User: My target is a fibronectin type III domain protein from Archangiaceae, and my binder is an antibody Fv. What is the site like?

Target: MDNLGPTVAITSPANGSSVFLSTAIQATAADNNAVTQVVFYDGATVIGTDTSAPYSLNWSTLFVSKGQHTLTARATDSAGNVTTSAPVVVTVH

Starting Fv: VH: QVQLVQSGAEVRKPGASTKVSCKASGYNITDNPIHWVRQAPGQGLEWMGIILRDDGYTTYAQKLQGRVTMTRDTSTSTVYMELSSLRSEDTAVYYCARMDKGDDYQDVYIGYWGQGTLVTVSS VL: QSVLTQPSSVSGTPGQRVTISCSGSSSYMGGLTINWYQQLPGTAPKLLIYGNNKRPSGVPDRFSGSKSGTSASLAISGLQSEDEADYYCAAFDISLDREVFGGGTKLTVL

Here is the predicted structure of the unmutated complex.
């Protein structure tokens, strides 16, 4: 009866979209225990952490490699449960 | 060592165009964005636009949109800024400026400036 | 008018410490990394401080930067006559995708 991992999803940018210079990466996260952080990833690389809603990161791509990048968000709740979002694939120009 | 060497001073009449060159050496010109920044006599720095690394995507200051074009020739390691329909208020020193990054991904800054090109617009 | 506000001038005497402020709204400043550029008379600007408080190689440690709340500050200790210049705060504004410069501050060494 105890299925307590947080929910998390990247809400912006949209999967399959293009990014020029920068974008805001936005996520929703929710849990019956408090969400204590959301960590944003580009592939395996941490690109930012937000500890309070609304969860977002201003991501500059000025020095990020051109081409496809896979974004995920990882939410942690106060009980230490961790959930990773579905991937969002963007193209950096 | 990284250097940005700009073309020489110009005098233009209103309504003409100018094309300022910025020759880069000491690095691969596609590795860094290049800003163009101008400074009217006795005034502050005014951002004009940026050309990005790799694909050379450009974006310009809204007040200059439609009059400015920035281009790059990788075979000569040169960036160009062309400003058309010149007015007396376009009299300024024009700088090219290379954007660099620090270790933190949010630490972006201008690491190198060209020496400046005076463009005088007079009738 | 610039979204980054600097005093138009400051002055000091040799040996003193002076500060130059760079301010904006608190929400705007919170998302920025502030850089400082020195422009000696008749020359191009050069990088003085980046990343709010970091000195590039070759910049003396009497130049320091800080940022808190609604403002950033450049401090120059042990003021010297060759420090007479214009000083600009600047940032790459991620929300506007453009470089933003403060209006500049003329430092006069008396």
């Amino acid at each position: 009866m105890d299925n307590l991992g947080p929910t998390v999803a990247i809400t912006s940018p949209a999967n399959g979209s293009s990014v020029f210079l920068s974008t805001a990466i936005q996520a929703t996260a929710a849990d019956n225990n408090a969400v204590t952080q959301v960590v944003f990833y580009d592939g395996a690389t941490v690109i930012g952490t937000d500890t309070s809603a609304p969860y977002s990161l201003n991501w500059s791509t000025l020095f990020v490699s051109k081409g496809q990048h896979t974004l995920t968000a990882r939410a942690t709740d106060s009980a230490g449960n961790v959930t990773t979002s579905a991937p969002v694939v963007v193209t950096v120009h | 060592q990284v250097q940005l060497v700009q073309s020489g001073a110009e005098v233009r009449k209103p309504g003409a165009s100018t094309k300022v060159s910025c020759k880069a050496s000491g690095y691969n010109i596609t590795d860094n964005p290049i800003h163009w920044v101008r400074q009217a006599p006795g005034q502050g720095l005014e951002w004009m636009g940026i050309i990005l690394r790799d694909d050379g995507y450009t974006t310009y200051a809204q007040k200059l949109q439609g009059r400015v074009t920035m281009t790059r020739d990788t075979s000569t390691s040169t960036v160009y800024m062309e400003l058309s329909s010149l007015r007396s208020e376009d009299t300024a020193v024009y700088y090219c400026a290379r954007m660099d990054k620090g270790d933190d991904y949010q630490d972006v800054y201008i690491g190198y400036w060209g020496q400046g090109t005076l463009v005088t617009v007079s009738s | 008018q610039s979204v980054l506000t600097q005093p138009s001038s400051v002055s000091g005497t040799p040996g003193q410490r002076v500060t130059i402020s760079c301010s904006g709204s608190s929400s705007y400043m919170g998302g920025l990394t502030i850089n400082w550029y020195q422009q000696l008379p008749g020359t191009a600007p050069k990088l003085l401080i980046y990343g709010n408080n970091k000195r590039p190689s070759g910049v003396p440690d009497r130049f320091s930067g800080s940022k808190s709340g609604t403002s950033a500050s450049l401090a120059i200790s042990g003021l010297q006559s060759e420090d007479e210049a214009d000083y600009y705060c600047a940032a790459f504004d991620i929300s506007l995708d453009r470089e933003v410069f403060g209006g500049g501050t003329k430092l006069t060494v008396l």

Advisor: The site centres on hydrophobic loop residues, Phe20, Leu21, Leu62 and Phe63, bordered by Lys66 and the polar strand residues Ser22 and Asn58. Binder residues carry H: or L: for the heavy or light chain, target residues have no prefix, and numbering is sequential along each chain. All structures and outcomes here are a structural model's predictions, plausible but unverified by measurement.

User: What does H:Leu52Thr do to affinity?

Advisor: It raises predicted affinity. In CDR-H2, the leucine rests against Leu21, whereas threonine meets Leu62. A smaller side chain may fit better between these loops. This variant becomes the running best.

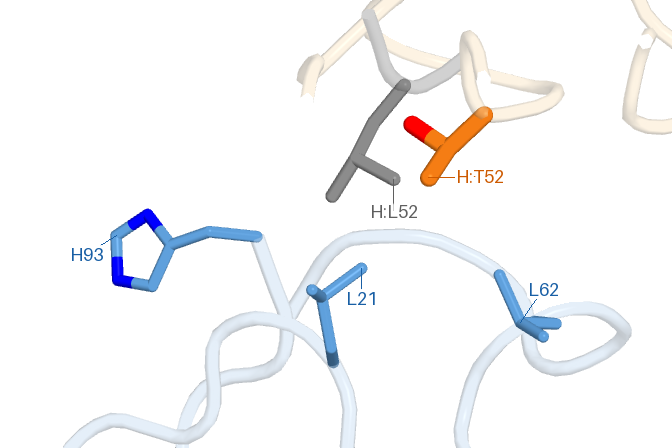
H:Leu52Thr is shown with the old side chain gray, the new one orange, and target residues Leu21, Leu62 and His93 blue. In every panel, a dashed line is a polar contact in that particular model; the description keeps to bonds found in a majority of the models.

User: H:Pro33Leu: good idea or bad idea for binding?

Advisor: Bad idea; predicted binding drops sharply. This CDR-H1 proline nestles against Leu62 and Phe63, and with leucine the binder cannot be placed reliably. The space probably suits only a compact residue.

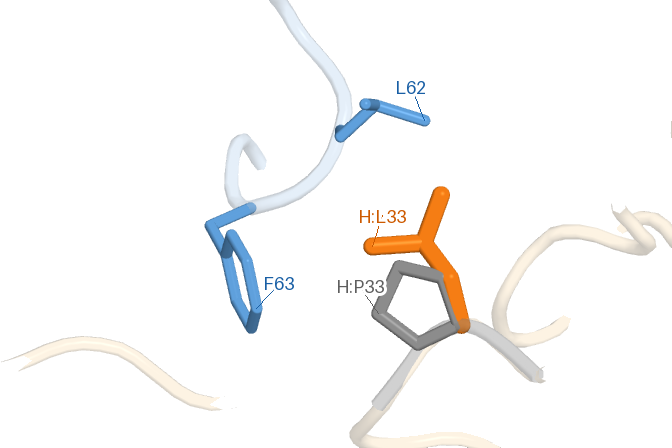
H:Pro33Leu is overlaid on the earlier pose beside Leu62 and Phe63.

User: Should I expect H:Pro33Lys + H:Met99Asn to boost binding?

Advisor: No, expect a steep decline. Both the proline and the CDR-H3 methionine lie against Leu62 and Phe63, and the variant has no dependable pose. Polar replacements likely make poor partners for that greasy pair, though their effects cannot be separated.

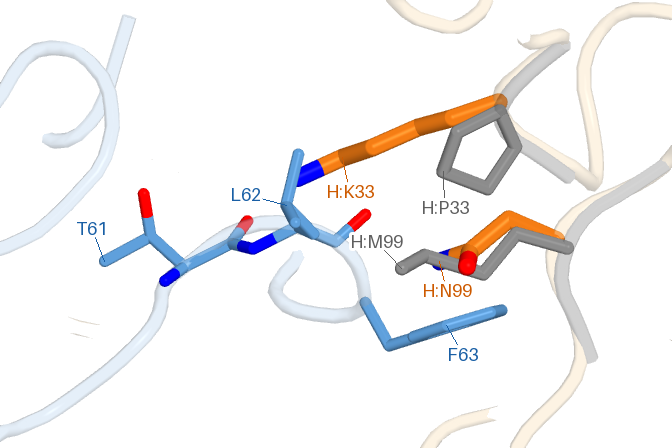
H:Pro33Lys + H:Met99Asn is overlaid on the earlier pose near Thr61, Leu62 and Phe63.

User: What does H:Lys101Ser + L:Ile94Val do to affinity?

Advisor: Nothing meaningful; predicted affinity holds steady. Serine in CDR-H3 still touches Phe63. Valine in CDR-L3 keeps the backbone hydrogen bond to Ser22 and the contacts with Asn58 and Ser60. The longer side chains seem dispensable, but the running best stays unchanged.

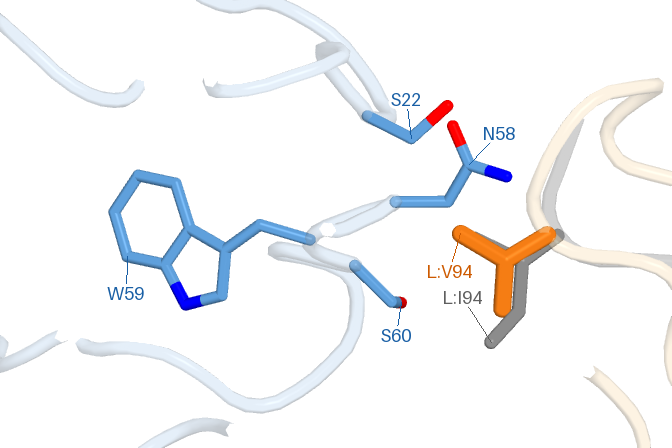
L:Ile94Val appears with Ser22, Asn58, Trp59 and Ser60.

User: Is H:Asp31Thr a good idea or a bad one?

Advisor: A bad one; modelled binding drops. Either side chain at this CDR-H1 position only grazes Phe63, so the contacts do not explain the loss.

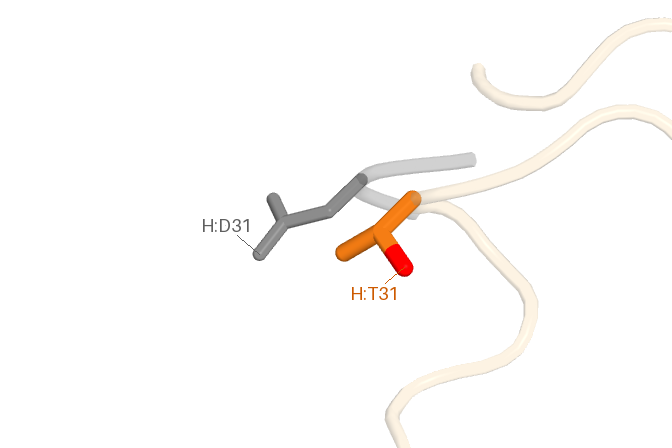
H:Asp31Thr is shown with no target residue close enough to draw.

User: Should H:Pro33Leu + H:Ile50Leu + H:Arg53His + L:Phe92Gly boost binding?

Advisor: No, expect a large decline. In the running best, H:Arg53 leans on Phe63, L:Phe92 leans on Leu62, and H:Ile50 skims Leu62. No reliable pose emerges for the variant. H:Pro33Leu is very damaging alone and could account for this, so little can be concluded about the others.

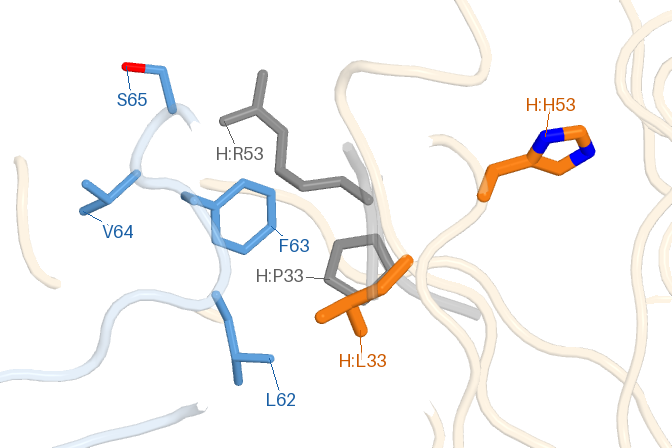
H:Pro33Leu + H:Arg53His is overlaid on the earlier pose beside Leu62, Phe63 and Val64.

User: How does H:Thr59Ile + L:Ile94Ser affect affinity?

Advisor: Computed affinity stays about level. Isoleucine in CDR-H2 meets Leu21 just as threonine does. L:Ser94 trades the Ser22 bond and the packing on Asn58 and Ser60 for a hydrogen bond to the Asn58 backbone. That may be an even exchange on a polar surface. Neither mutation is kept.

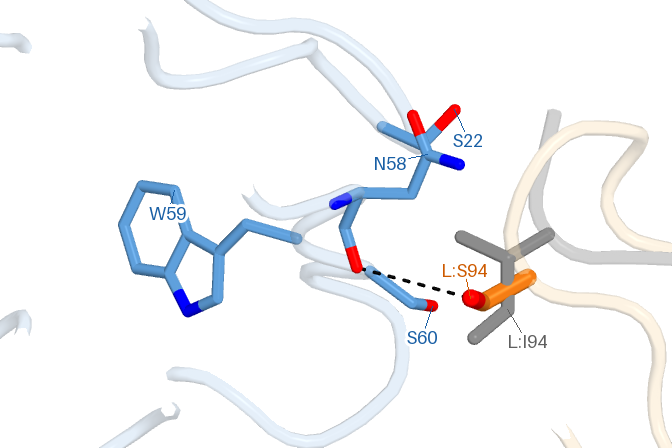
L:Ile94Ser appears with Ser22, Asn58 and Ser60.

User: H:Asp55Ser + H:Tyr57Asn + L:Ile94Leu + L:Asp97Asn: good or bad?

Advisor: Neither, really. Predicted binding holds steady. In CDR-H2, position 55 shifts from Lys66 to His93, and position 57 from Leu21 to Phe20. In CDR-L3, L:Leu94 loses the backbone bond to Ser22, while L:Asn97 keeps the aspartate's Ser22 bond and also bonds to that residue's backbone. Gains and losses may cancel, and the running best stands.

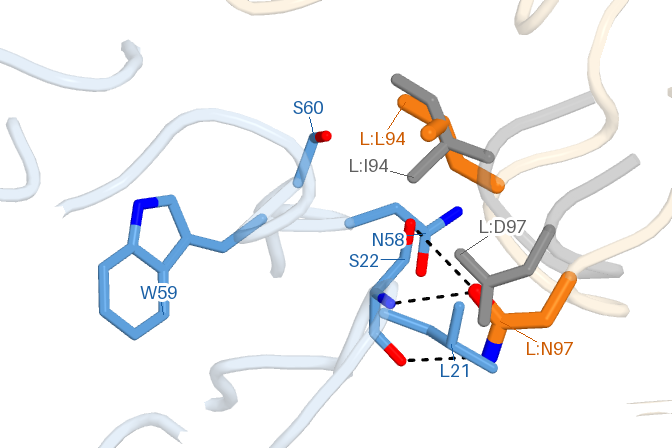
L:Ile94Leu + L:Asp97Asn appears with Leu21, Ser22, Asn58 and Ser60.

User: Should I expect a boost from H:Arg53His alone?

Advisor: No, expect a decline. The CDR-H2 arginine lies against Phe63, and histidine leaves the pose uncertain. It may lack the reach and flexibility that let arginine follow the target's surface.

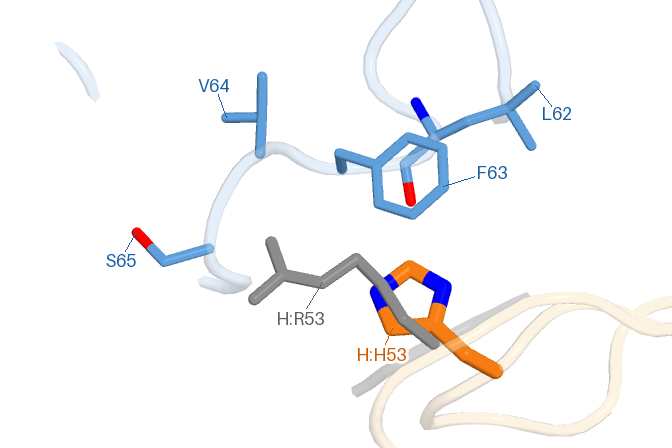
H:Arg53His appears with Leu62, Phe63, Val64 and Ser65.

User: What does H:Tyr57Arg + L:Ile94Val + L:Ser95Tyr + L:Asp97Phe do to affinity?

Advisor: It lowers predicted affinity. H:Arg57 leaves Leu21 to bond with the His93 backbone, L:Val94 preserves the existing contacts, and L:Tyr95 hydrogen-bonds to Asn58, which serine hardly reaches. L:Phe97 keeps Leu21 and adds Leu62 but gives up the Ser22 bond, while H:Thr52 loses Leu62. Removing the heavy-chain tyrosine or crowding Leu62 might outweigh the new contacts.

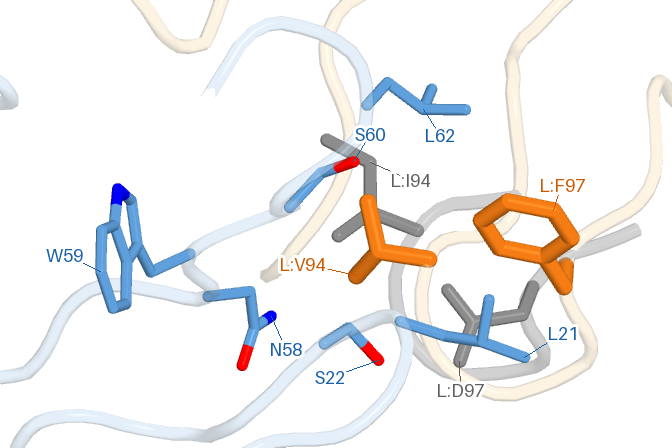
L:Ile94Val + L:Asp97Phe appears with Leu21, Ser22, Asn58 and Leu62.

User: H:Ile50Glu + H:Asp54Gln + H:Tyr57Val + L:Asp97Tyr: good idea or bad?

Advisor: Bad idea; predicted binding falls steeply, with no trustworthy pose. Beforehand, H:Tyr57 and L:Asp97 contact Leu21, the latter also bonding to Ser22, while H:Ile50 and H:Asp54 brush Leu62 and Lys66 respectively. Placing a charge near hydrophobic Leu62 is one possible cause among several.

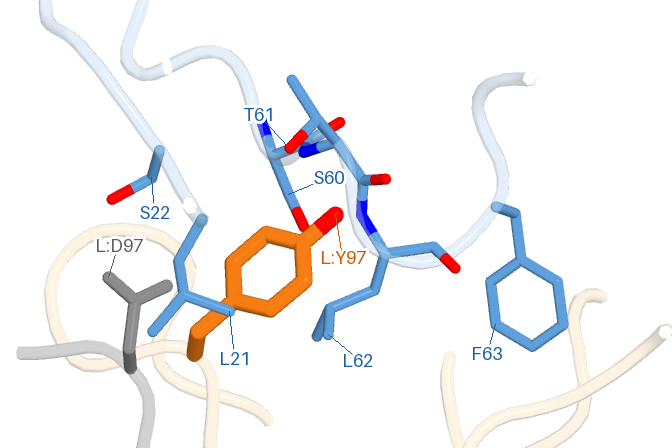
L:Asp97Tyr is overlaid on the earlier pose near Leu21, Ser22, Leu62 and Phe63.

User: Should H:Lys101Ser + H:Asp104Asn + L:Gly31Lys + L:Ile94Val boost binding?

Advisor: Yes, a large boost is predicted. In CDR-L1, L:Lys31 hydrogen-bonds to Ser56, where glycine has no lasting contact. In CDR-H3, H:Asn104 lightly touches Thr45, Val46 and Ile47, which aspartate does not steadily reach, and nearby H:Gln106 settles against Ile47 and Trp59.

H:Ser101 and L:Val94 preserve their positions' contacts and are neutral as a pair. The gain therefore probably involves one or both of the other mutations, extending the interface across the strands. All four enter the running best.

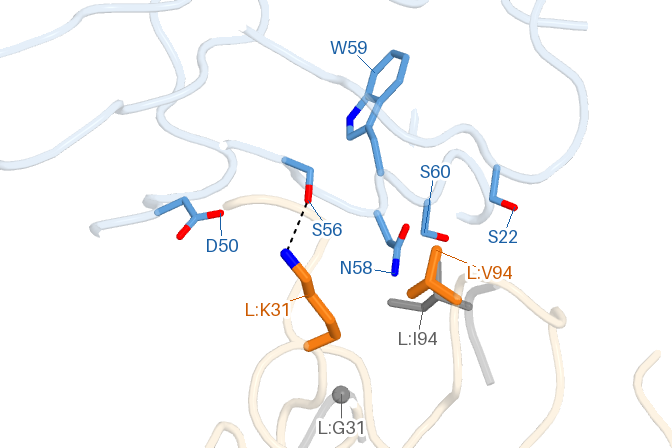
L:Ile94Val + L:Gly31Lys appears with Ser22, Asp50, Ser56 and Asn58.

User: What does H:Asn32Lys + H:Tyr57Thr + H:Tyr105Leu + L:Val94Ile do to affinity?

Advisor: It lowers computed affinity. H:Thr57 loses the tyrosine's hold on Phe20 and Leu21. H:Leu105 keeps Phe63 and adds Val64, but its neighbour H:Gln106 leaves Ile47 and Trp59. H:Lys32 still only skims Phe63, and L:Ile94 matches valine's contacts. The lost packing is a plausible cause, though no mutation is isolated.

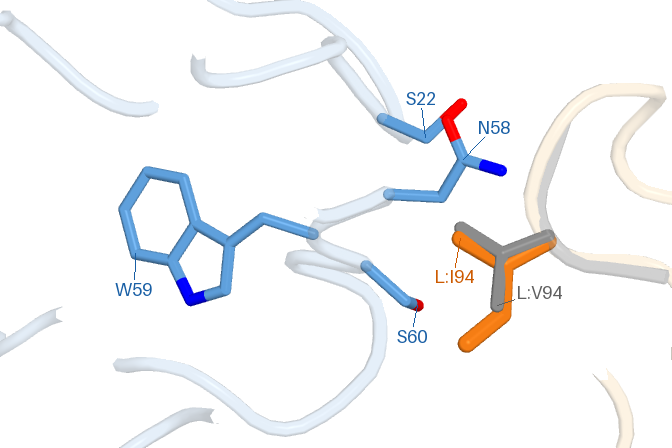
L:Val94Ile appears with Ser22, Asn58 and Ser60.

User: H:Asp31Asn + L:Asp97Ile: good or bad for binding?

Advisor: Good; predicted affinity rises, and both join the running best. L:Ile97 forgoes the Ser22 bond but offers Leu21 a hydrophobic partner in place of a charge. H:Asn31 remains at the fringe of Phe63. Meanwhile, H:Arg53 moves from the Phe63 loop to Phe20 and the His93 backbone, despite nearing the like charge of Lys66. The better match to Leu21 may help, but either mutation could be responsible.

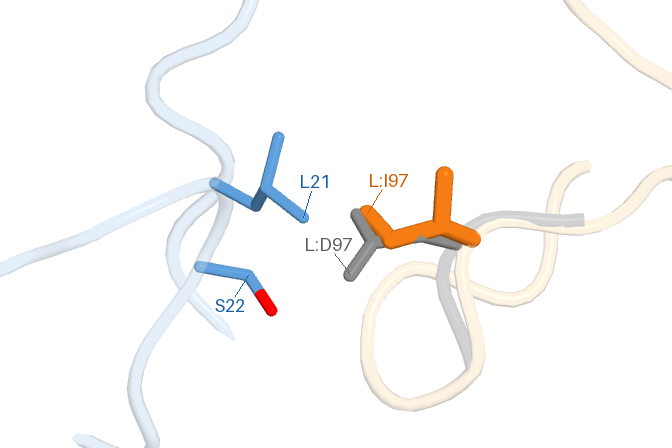
L:Asp97Ile appears with Leu21 and Ser22.

User: Should I expect H:Asp54Glu + H:Ser101Ile to boost binding?

Advisor: No, expect a decline. H:Asp54 forms a salt bridge with Lys66 in the running best, whereas the longer glutamate scarcely meets it. H:Ile101 contacts Phe63 as serine does. H:Asp55 picks up a bridge to Lys66 and H:Arg53 swings back to Phe63, so the loss may reflect a less favorable CDR-H2 arrangement, the bulkier isoleucine, or both.

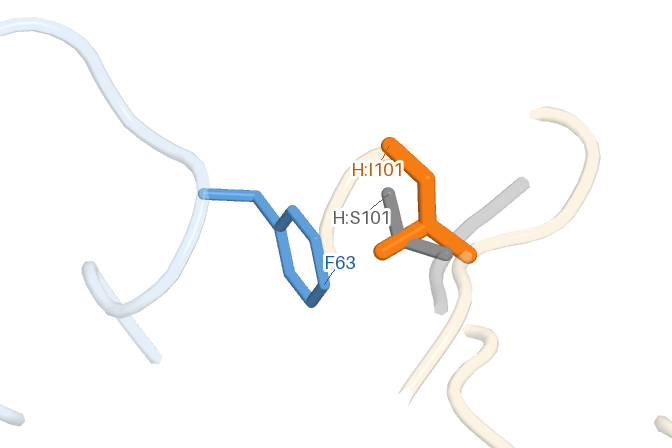
H:Ser101Ile appears beside Phe63.

User: How does H:Arg53Tyr + H:Asp100Asn affect affinity?

Advisor: Modelled affinity falls. Arginine lies against Phe20 and Leu21 and bonds to the His93 backbone, while tyrosine finds no stable contact. Position 100 in CDR-H3 only grazes Phe63 either way. Losing arginine is the likelier cause, consistent with the histidine variant.

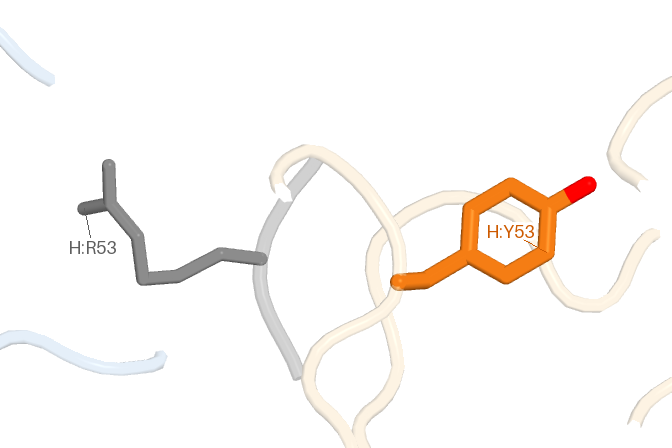
H:Arg53Tyr is shown with the old binder overlaid on the new pose and no target residue near enough to draw.

User: H:Thr52Ile + L:Val94Tyr: good idea or bad?

Advisor: Bad idea; predicted binding drops greatly. H:Ile52 exchanges a faint touch on Leu62 for contact with Leu21, resembling the starting leucine. L:Tyr94 reaches the same partners as valine, and L:Lys31 loses its Ser56 bond. Extra bulk at either position may disturb how the binder sits.

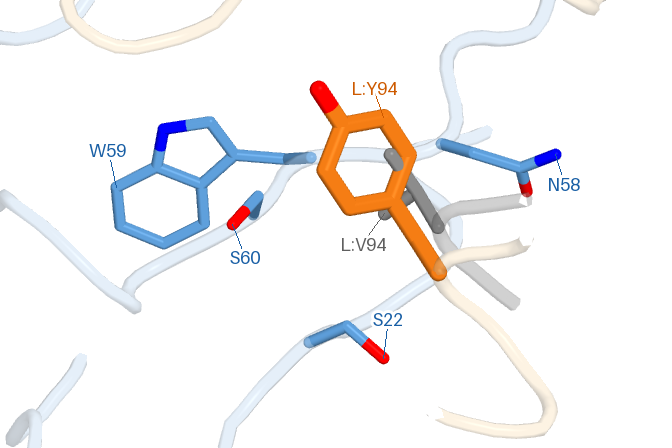
L:Val94Tyr appears with Ser22, Asn58, Trp59 and Ser60.

User: Should H:Tyr105Met + H:Gln106Tyr boost binding?

Advisor: No, a decline is predicted. H:Met105 retains Phe63 but loses Val64. H:Tyr106 retains Ile47 but loses Trp59 and Ser60, including glutamine's hydrogen bond to the Ser60 backbone. The bond from L:Lys31 to Ser56 also disappears. Together these suggest a looser fit along the strands.

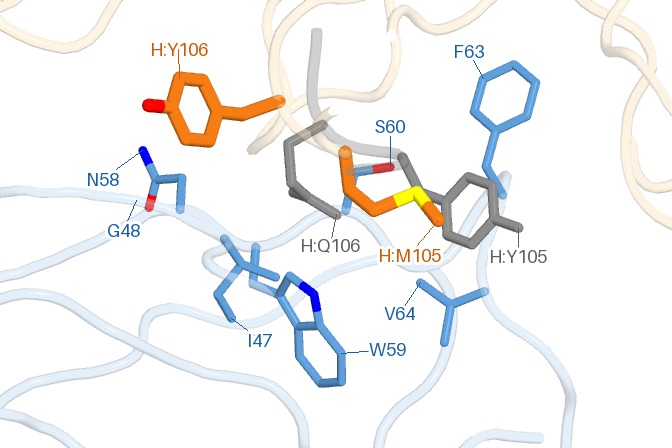
H:Tyr105Met + H:Gln106Tyr appears with Ile47, Trp59, Ser60, Phe63 and Val64.

User: Which design is best overall?

Advisor: The one carrying H:Asp31Asn + H:Leu52Thr + H:Lys101Ser + H:Asp104Asn + L:Gly31Lys + L:Ile94Val + L:Asp97Ile. It is predicted to bind far better than the start, with a confidently modelled interface.

Final Fv: VH: QVQLVQSGAEVRKPGASTKVSCKASGYNITNNPIHWVRQAPGQGLEWMGIITRDDGYTTYAQKLQGRVTMTRDTSTSTVYMELSSLRSEDTAVYYCARMDSGDNYQDVYIGYWGQGTLVTVSS VL: QSVLTQPSSVSGTPGQRVTISCSGSSSYMGKLTINWYQQLPGTAPKLLIYGNNKRPSGVPDRFSGSKSGTSASLAISGLQSEDEADYYCAAFDVSLIREVFGGGTKLTVL

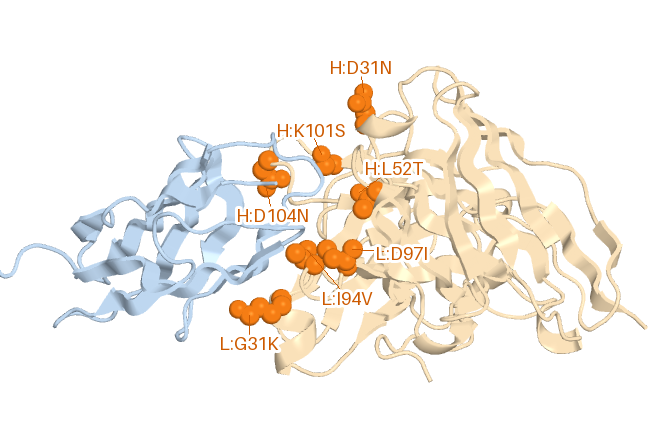
The final complex shows the target in pale blue and the binder in pale orange, with mutated side chains as orange spheres.

User: What does this target want from a binder?

Advisor: The predictions favor close hydrophobic cover of its loops. Compact H:Pro33, together with H:Met99, H:Tyr105, H:Val108 and L:Phe92, surrounds Leu62 and Phe63. Aromatic H:Tyr57, aliphatic L:Ile97 and long, flexible H:Arg53 cover the Phe20 and Leu21 patch.

Around that core, they favor polar partners of suitable length: H:Asp54 for Lys66, H:Gln106 for the Ser60 backbone, and L:Lys31, which bonds to Ser56 and forms a salt bridge with Asp50 in the final model. Small side chains suffice at H:Thr52, H:Ser101 and L:Val94.

They argue most directly against enlarging H:Pro33, replacing H:Arg53 with a ring, restoring leucine at H:Thr52, or putting threonine at heavy position 31. More tentatively, since these mutations come in groups, they disfavor polar replacements for H:Ile50 and H:Met99, and aromatics in place of L:Val94, L:Ile97 or H:Gln106.